How can a small protein cover a surface where aromatic rings sit among charged side chains? Burying the rings is favorable, but charges taken out of water need partners. That is the problem at this site on an ABC transporter related protein from Methanosarcinaceae.

Target sequence, possibly one domain of the protein: MSYVLVEYRNIHIDYENKKIINNFNLKVKKGDKILFKGRSGSGKSTLLKLIMGFSFPSEGLIYFNGNCLDCYNIWEVREQVCYISQYLDIWEGPVTNIFDEIFSYRKNLDKFDRNKLEYFLEYFDLDHKILQQDYDELSGGEKQRICIIIALLLDRDVYLLDEITSSLDQNMKEKVINYFVGNKDWTLIVASHDNQWEMDNMKVINIGD

Starting minibinder, 79 residues: MTTQEAIEAAKKVVGETQRRHLDAIEEELEKAEREGSEEKLKEVRDRVKDFLEYNLTNDPLLTKSQKREIRKILKEFLQ

A model of the two together, with the target as the first chain:
């Protein structure tokens, strides 16, 4: 409970001579539910990407489990943290082949659970036939649900959610939000401008005033 | 394909951020080669394999075309 899992320390983010984030500080404890709220371009997605090593701060440091993150120890984060991107056009080919590929990777070998897959397909209103469809033929909402299911099957302790409800209708947004926020064991950091994420147990942090 | 060759091939495909990670792995490779440690050389090879696989699964920095190129490198590396 009192264990700091992620720390942003004196973070600055500059882009094309503009200061996007200026001296950001935050300690995220295991089990925290955090919402980064802000306009497009405010830097909220970049704050998530810093944890995964997809971006580097202009100044400051990121700590994970008390260790300062660098290019030599980022694997520790990537094995414990699941990042779900807002970008949906990241795979091609039949959906079942995407699952087979991802869960054949050395770090993922023990993660596939057929019963969980079938549960999530039903929970997120997807016909089992979707597994045989080409990913490129799916709607944006279907792609978004497939990406979420893959992430849930990976079963990590920390989820970084980057605008993952944008292609979903209201009923499905509610299901996704309730599923993630309702899990008491997960550490959750959400970047979104969607007010539906502002549940009672969420800490809201406004980015880019 | 050798570990060094895989690193160099991957560097030609990815952007600045991913190249910084590959530079760190390459530095580890150079150190392992200098020390003559078979254990460390195997560890670096495994890290390159993991890096190429990670870029295929859920990396938002790569396009479909870049991921196809990374898959080709991975296939040749694992032979």
């Amino acid at each position: 409970m009192s264990y700091v899992l992620v720390e942003y320390r004196n973070i600055h983010i500059d882009y094309e001579n503009k200061k996007i984030i200026n001296n950001f500080n935050l300690k995220v404890k295991k089990g925290d539910k955090i919402l980064f709220k802000g306009r497009s371009g405010s830097g909220k997605s970049t704050l998530l990407k810093l944890i995964m090593g997809f971006s580097f701060p202009s100044e400051g440091l990121i700590y994970f489990n008390g260790n300062c993150l660098d290019c030599y120890n980022i694997w520790e984060v990537r094995e414990q943290v699941c990042y779900i991107s807002q970008y949906l056009d990241i795979w091609e080919g039949p959906v079942t082949n995407i699952f087979d590929e991802i869960f054949s990777y050395r770090k993922n070998l023990d993660k596939f659970d057929r019963n969980k897959l079938e549960y999530f397909l039903e929970y997120f209103d997807l016909d089992h036939k979707i597994l045989q469809q080409d990913y490129d033929e799916l709607s944006g909402g279907e792609k978004q649900r497939i990406c979420i299911i893959i992430a849930l099957l990976l079963d990590r302790d920390v989820y970084l959610l980057d605008e993952i409800t944008s292609s979903l209708d209201q009923n499905m947004k509610e299901k996704v939000i309730n599923y993630f926020v309702g899990n008491k064991d997960w550490t959750l950091i959400v970047a979104s401008h969607d007010n539906q994420w502002e549940m009672d147990n969420m800490k809201v942090i406004n980015i880019g005033d | 394909m050798t570990t060094q060759e895989a690193i160099e091939a991957a560097k030609k495909v990815v952007g600045e951020t991913q190249r910084r990670h590959l530079d760190a792995i390459e530095e580890e490779l150079e150190k392992a080669e200098r020390e003559g440690s078979e254990e460390k050389l195997k560890e670096v090879r495994d890290r390159v394999k993991d890096f190429l696989e990670y870029n295929l699964t859920n990396d938002p920095l790569l396009t479909k075309s870049q991921k196809r190129e990374i898959r080709k490198i991975l296939k040749e590396f694992l032979q």

All complexes here are modeled, so structures and binding outcomes are predictions rather than measurements. Substitutions are always in the binder.

## Trial 1: D50P and L61F

Q: Binder Asp50, in helix 3, touches target Trp75 and forms salt bridges with Arg106 and Lys107. Binder Leu61, in the loop, touches target Phe54. Do D50P and L61F damage predicted binding?

A: They do, and the starting design stays. Pro50 touches target Trp75 and Tyr105, while Phe61 adds target Lys49 and Tyr87. Lost salt bridges and proline's strain on a helix probably outweigh the added packing.

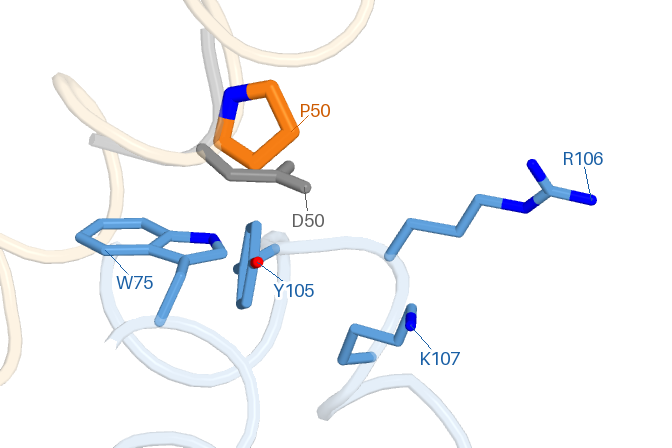
D50P, with the old side chain gray, the new one orange, and target Trp75, Tyr105, Arg106 and Lys107 blue. These views use one predicted model apiece and draw its polar contacts as dashes; only those that persist from model to model count as bonds in the text.

## Trial 2: R68K and R71E

Q: In binder helix 4, Arg68 pairs with target Glu92, and Arg71 with target Glu101. Do R68K and R71E hurt or help predicted binding?

A: Neither, and they are not kept. Lys68 preserves its salt bridge, whereas Glu71 faces a like charge. New contacts, including a bridge from binder Lys64 to target Asp89, may offset the repulsion.

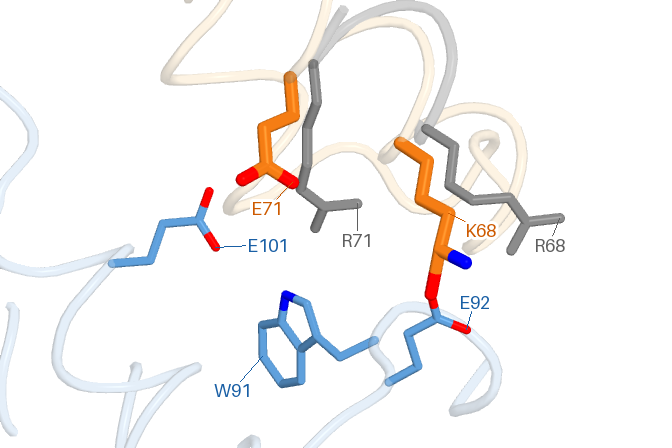
R71E and R68K beside target Trp91, Glu92 and Glu101.

## Trial 3: Y54F

Q: Binder Tyr54, in helix 3, lies against target Phe54 and Arg78. Is the Y54F variant predicted to bind more tightly or more loosely than the best design so far?

A: More tightly, so Y54F is carried forward. The ring keeps both neighbors and adds target Met52 and Trp75. Removing the hydroxyl probably lets it settle into largely nonpolar surroundings.

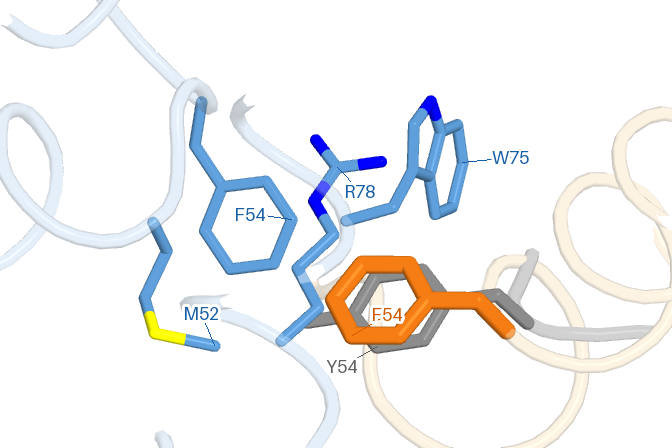
Y54F among target Met52, Phe54, Trp75 and Arg78.

## Trial 4: H21W and E28I

Q: In helix 2, binder His21 hydrogen-bonds to the target's Gly53 backbone and touches its Phe56, Cys71 and Ile74. Binder Glu28 touches target Tyr72. Do H21W and E28I damage modeled binding?

A: They do, and both are dropped. The new residues retain those contacts, and Trp21 adds target Asp70, but binder Ala24 and Glu27 lose target Tyr72. The bulkier ring may displace the helix, though either substitution could contribute.

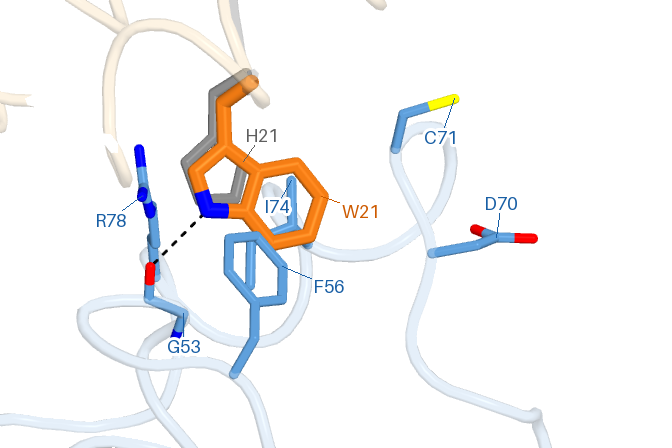
H21W near target Gly53, Phe56, Asp70, Cys71 and Ile74.

## Trial 5: H21V and T57I

Q: Binder His21 bonds to target Gly53, and the loop's Thr57 rests on target Ile102 and Tyr105. Are H21V and T57I expected to hurt or help binding?

A: Neither, so the design is unchanged. Val21 trades histidine's contacts for target Trp75, and Ile57 adds target Trp91. Binder Gln18 takes over the bond to Gly53, which may compensate.

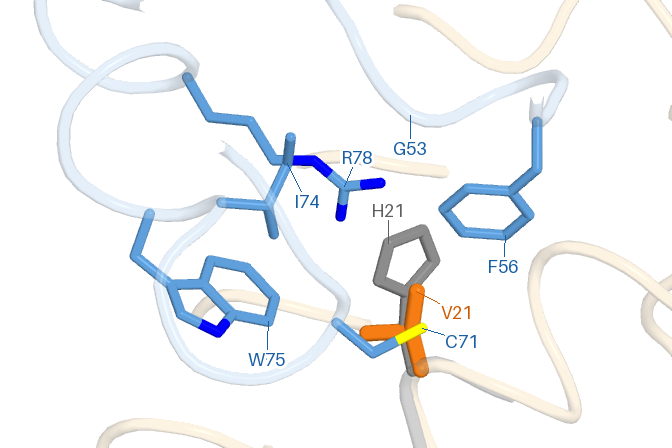
H21V near target Gly53, Phe56, Cys71, Ile74 and Trp75.

## Trial 6: E53G

Q: Binder Glu53, in helix 3, lies against target Tyr105 and hydrogen-bonds to the Arg106 backbone. Does E53G make a tighter or a looser predicted binder?

A: Looser, so Glu53 stays. Glycine only grazes Tyr105, and binder Phe54 shifts from target Met52 and Arg78 toward Tyr105 and Leu154. Losing the side chain probably removes an anchor, and glycine may also destabilize the helix.

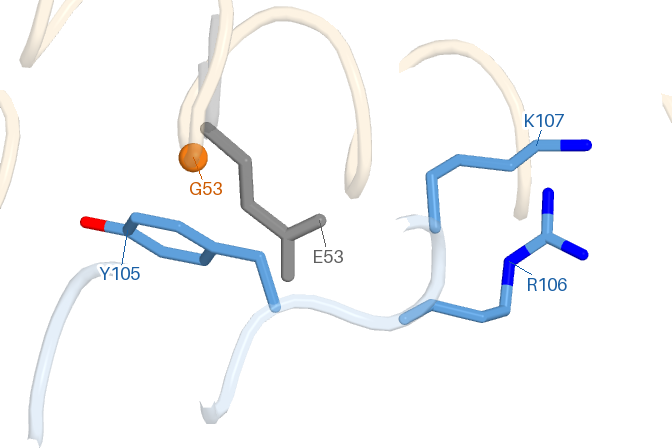
E53G beside target Tyr105, Arg106 and Lys107.

## Trial 7: T17F and D46W

Q: Binder Thr17, in helix 2, touches target Phe54 and Phe56. Binder Asp46, in helix 3, forms a salt bridge with target Arg106. Do T17F and D46W damage predicted binding?

A: They do, severely, and neither is kept. Phe17 adds target Ser55, but Trp46 finds no stable partner, and binder Glu53 loses its bond to Arg106. Disruption around that arginine is a plausible cause, although crowding by Phe17 cannot be excluded.

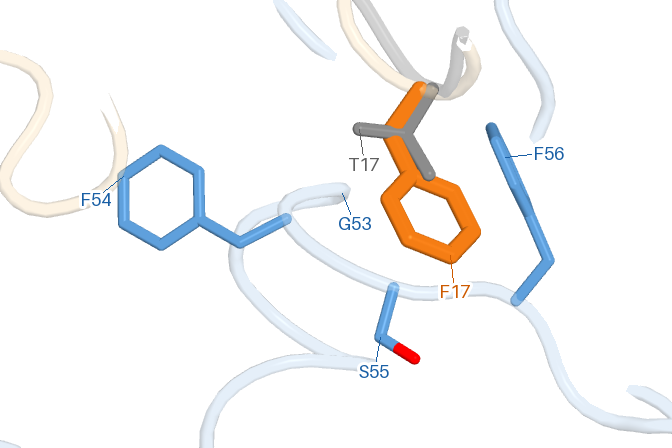
T17F beside target Gly53, Phe54, Ser55 and Phe56.

## Trial 8: Q18E and N58L

Q: Binder Gln18, in helix 2, only brushes target Phe54 and Arg78, and the loop's Asn58 hardly meets target Phe54 and Tyr83. Do Q18E and N58L hurt or help computed binding?

A: They help, and both join the best design so far. Glu18 forms a salt bridge with Arg78, while Leu58 nestles among target Trp91, Cys147, Ile150 and Ala151. Charge pairing and hydrophobic burial both look useful, but their shares cannot be separated.

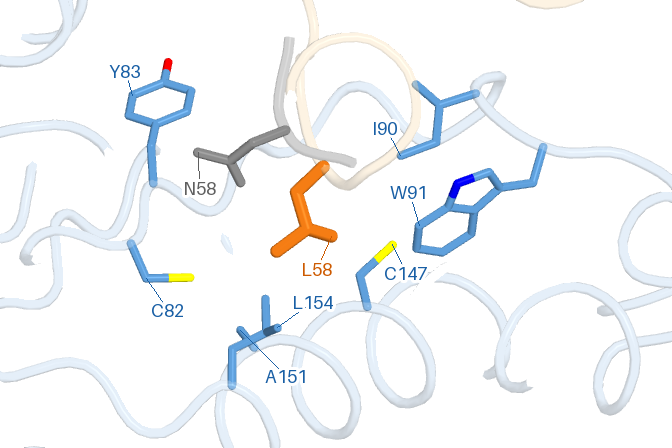
N58L with target residues including Trp91, Cys147, Ala151 and Leu154.

## Trial 9: E18N and H21N

Q: Binder Glu18 pairs with target Arg78, and binder His21 bonds to target Gly53. With E18N and H21N, is predicted binding tighter or looser?

A: Looser, and both are discarded. Asn18 has no lasting contact, and Asn21 only skims histidine's former neighbors. Asparagine is probably too small to fill these roles, and it cannot supply glutamate's charge.

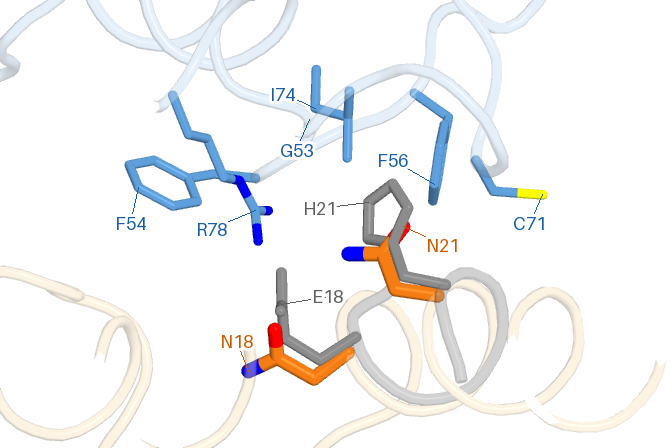
H21N and E18N near target Gly53, Phe56, Cys71, Ile74 and Arg78.

## Trial 10: I25E

Q: Binder Ile25, in helix 2, makes only glancing contact with target Trp75. Does I25E damage modeled binding?

A: It does, so Ile25 stays. Glu25 finds no steady partner, binder Arg47 leaves Trp75, and binder His21 loses its packing against target Gly53. Isoleucine may support the helices that present these residues, a job poorly suited to a charged group.

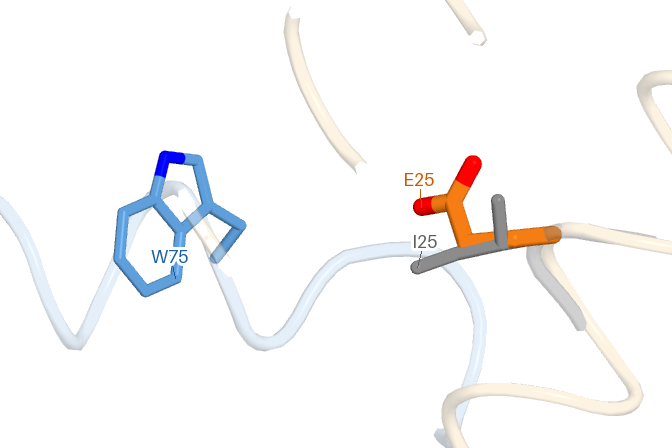
I25E beside target Trp75.

## Trial 11: E53D and K64W

Q: Binder Glu53 engages target Tyr105 and Arg106. Binder Lys64, in helix 4, lies along target Asp89 through Glu92 and pairs with Asp89 and Asp136. Do E53D and K64W hurt or help predicted binding?

A: They hurt greatly and are dropped. The shorter Asp53 keeps Tyr105 but loses the backbone bond to Arg106. Trp64 hydrogen-bonds to Glu92 but forfeits the salt bridges, and binder Thr57 and Leu58 lose target Trp91. Lost reach and lost charge may both matter.

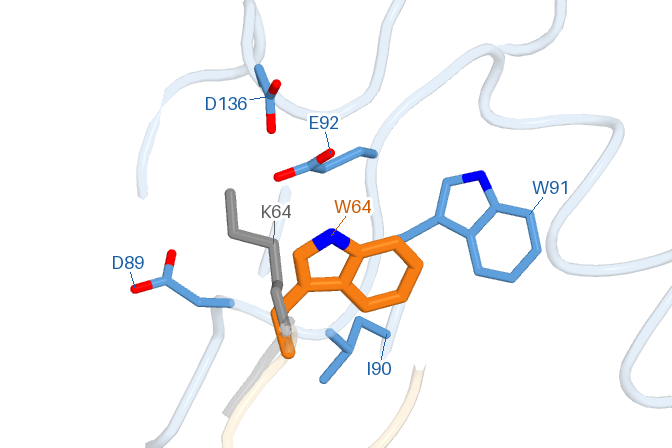
K64W near target Asp89, Ile90, Trp91, Glu92 and Asp136.

## Trial 12: K49I and D59S

Q: Binder Lys49, in helix 3, scarcely reaches target Arg106, and the loop's Asp59 rests on target Phe54. Is the variant with K49I and D59S a tighter or a looser predicted binder?

A: Tighter, and both are carried forward. Ile49 packs against Arg106, Ser59 just brushes target Phe54 and Ile90, and binder Pro60 gains target Tyr87. Removing a positive charge near arginine, or a carboxylate beside an aromatic ring, could explain the gain.

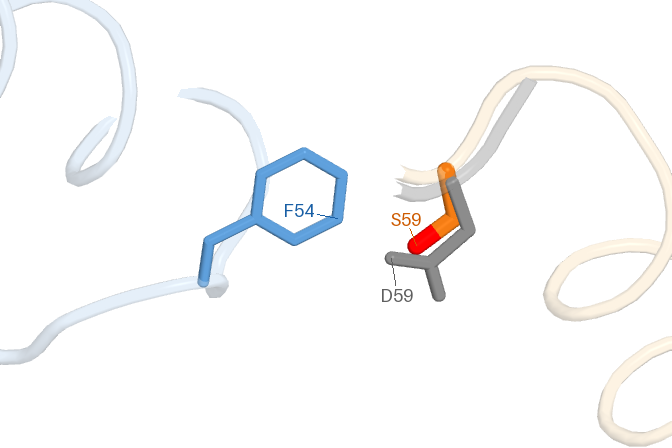
D59S beside target Phe54.

## Trial 13: T17I and K64R

Q: Binder Thr17 touches target Phe54 and Phe56, now hydrogen-bonding to the former's backbone. Binder Lys64 touches target Asp89 and pairs with Asp136. Do T17I and K64R damage predicted binding?

A: They don't; it holds steady, and neither is adopted. Ile17 keeps the packing without the hydrogen bond. Arg64 bridges both aspartates and bonds to the target's Trp91 backbone, but approaches its positive Lys143. Gains and losses may cancel.

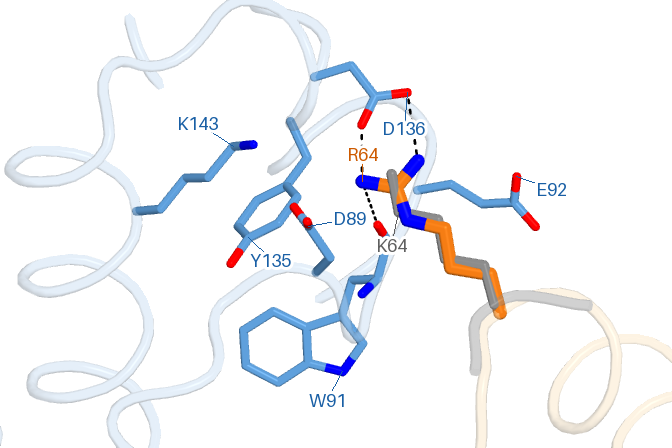
K64R near target Asp89, Trp91, Asp136 and Lys143.

## Trial 14: K64R and K67R

Q: In binder helix 4, Lys64 pairs with target Asp136, and Lys67 touches target Ile90. Do K64R and K67R hurt or help computed binding?

A: Neither, so both lysines stay. Arg64 again engages target Asp89, Asp136 and Trp91 near Lys143, and Arg67 adds a bond to the Ile90 backbone. The extra polar contacts may only repay the costs of repulsion and displaced water.

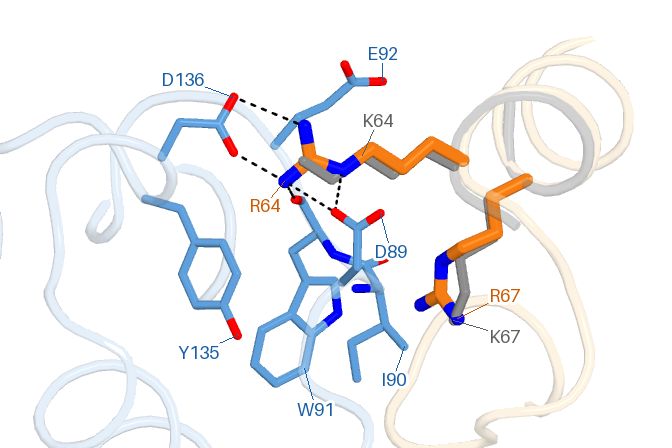
K64R and K67R near target Asp89, Ile90, Trp91 and Asp136.

## Trial 15: T17V and K64R

Q: Binder Thr17 still meets target Phe54 and Phe56, and binder Lys64 meets target Asp89 and Asp136. With T17V and K64R, is predicted binding tighter or looser than in the best design so far?

A: Neither; predicted affinity is about the same, and the pair is not kept. Val17 preserves the packing but lacks threonine's hydrogen bond, while Arg64 repeats its mix of attraction and repulsion. That hydrogen bond appears dispensable, at least alongside Arg64.

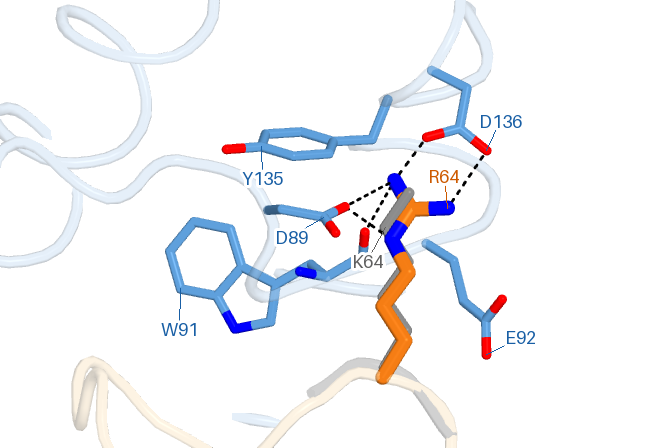
K64R near target Asp89, Trp91, Glu92, Tyr135 and Asp136.

## What the predictions favor

The best design overall carries Q18E, K49I, Y54F, N58L and D59S. It is predicted to bind far better than the start, with a confidently modeled interface.

Final sequence: MTTQEAIEAAKKVVGETERRHLDAIEEELEKAEREGSEEKLKEVRDRVIDFLEFNLTLSPLLTKSQKREIRKILKEFLQ

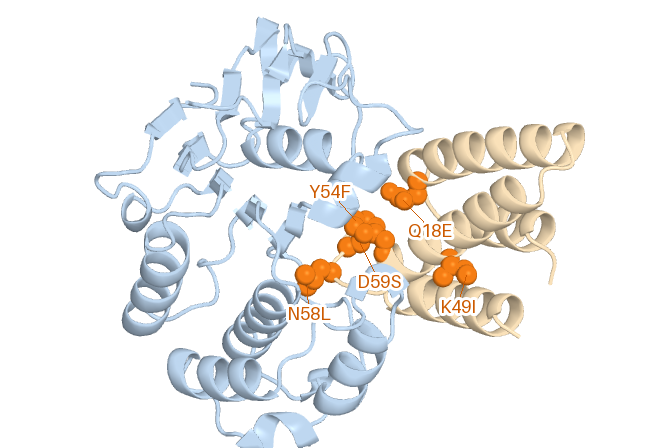
The final complex, with the target pale blue, the binder pale orange, and side chains that differ from the start as orange spheres.

The predictions favor a nonpolar center: binder Phe54 against target Met52, Phe54 and Trp75, and binder Leu58 among target Trp91, Cys147, Ile150 and Ala151. They also favor uncharged Ile49 and Ser59 in the binder, though of the retained substitutions only Y54F is tested alone.

Around that center, they favor polar groups with matching charge and enough reach. Binder Glu18 pairs with target Arg78, binder His21 bonds to target Gly53, and binder Asp46, Asp50 and Glu53 engage target Arg106. Binder position 64 accepts lysine or arginine facing target Asp136, and position 17 tolerates threonine, valine or isoleucine.

The predictions disfavor glycine at binder position 53 and glutamate at 25. Paired substitutions also caution against proline in helix 3, shortening side chains that reach polar partners, and placing tryptophan at 21, 46 or 64.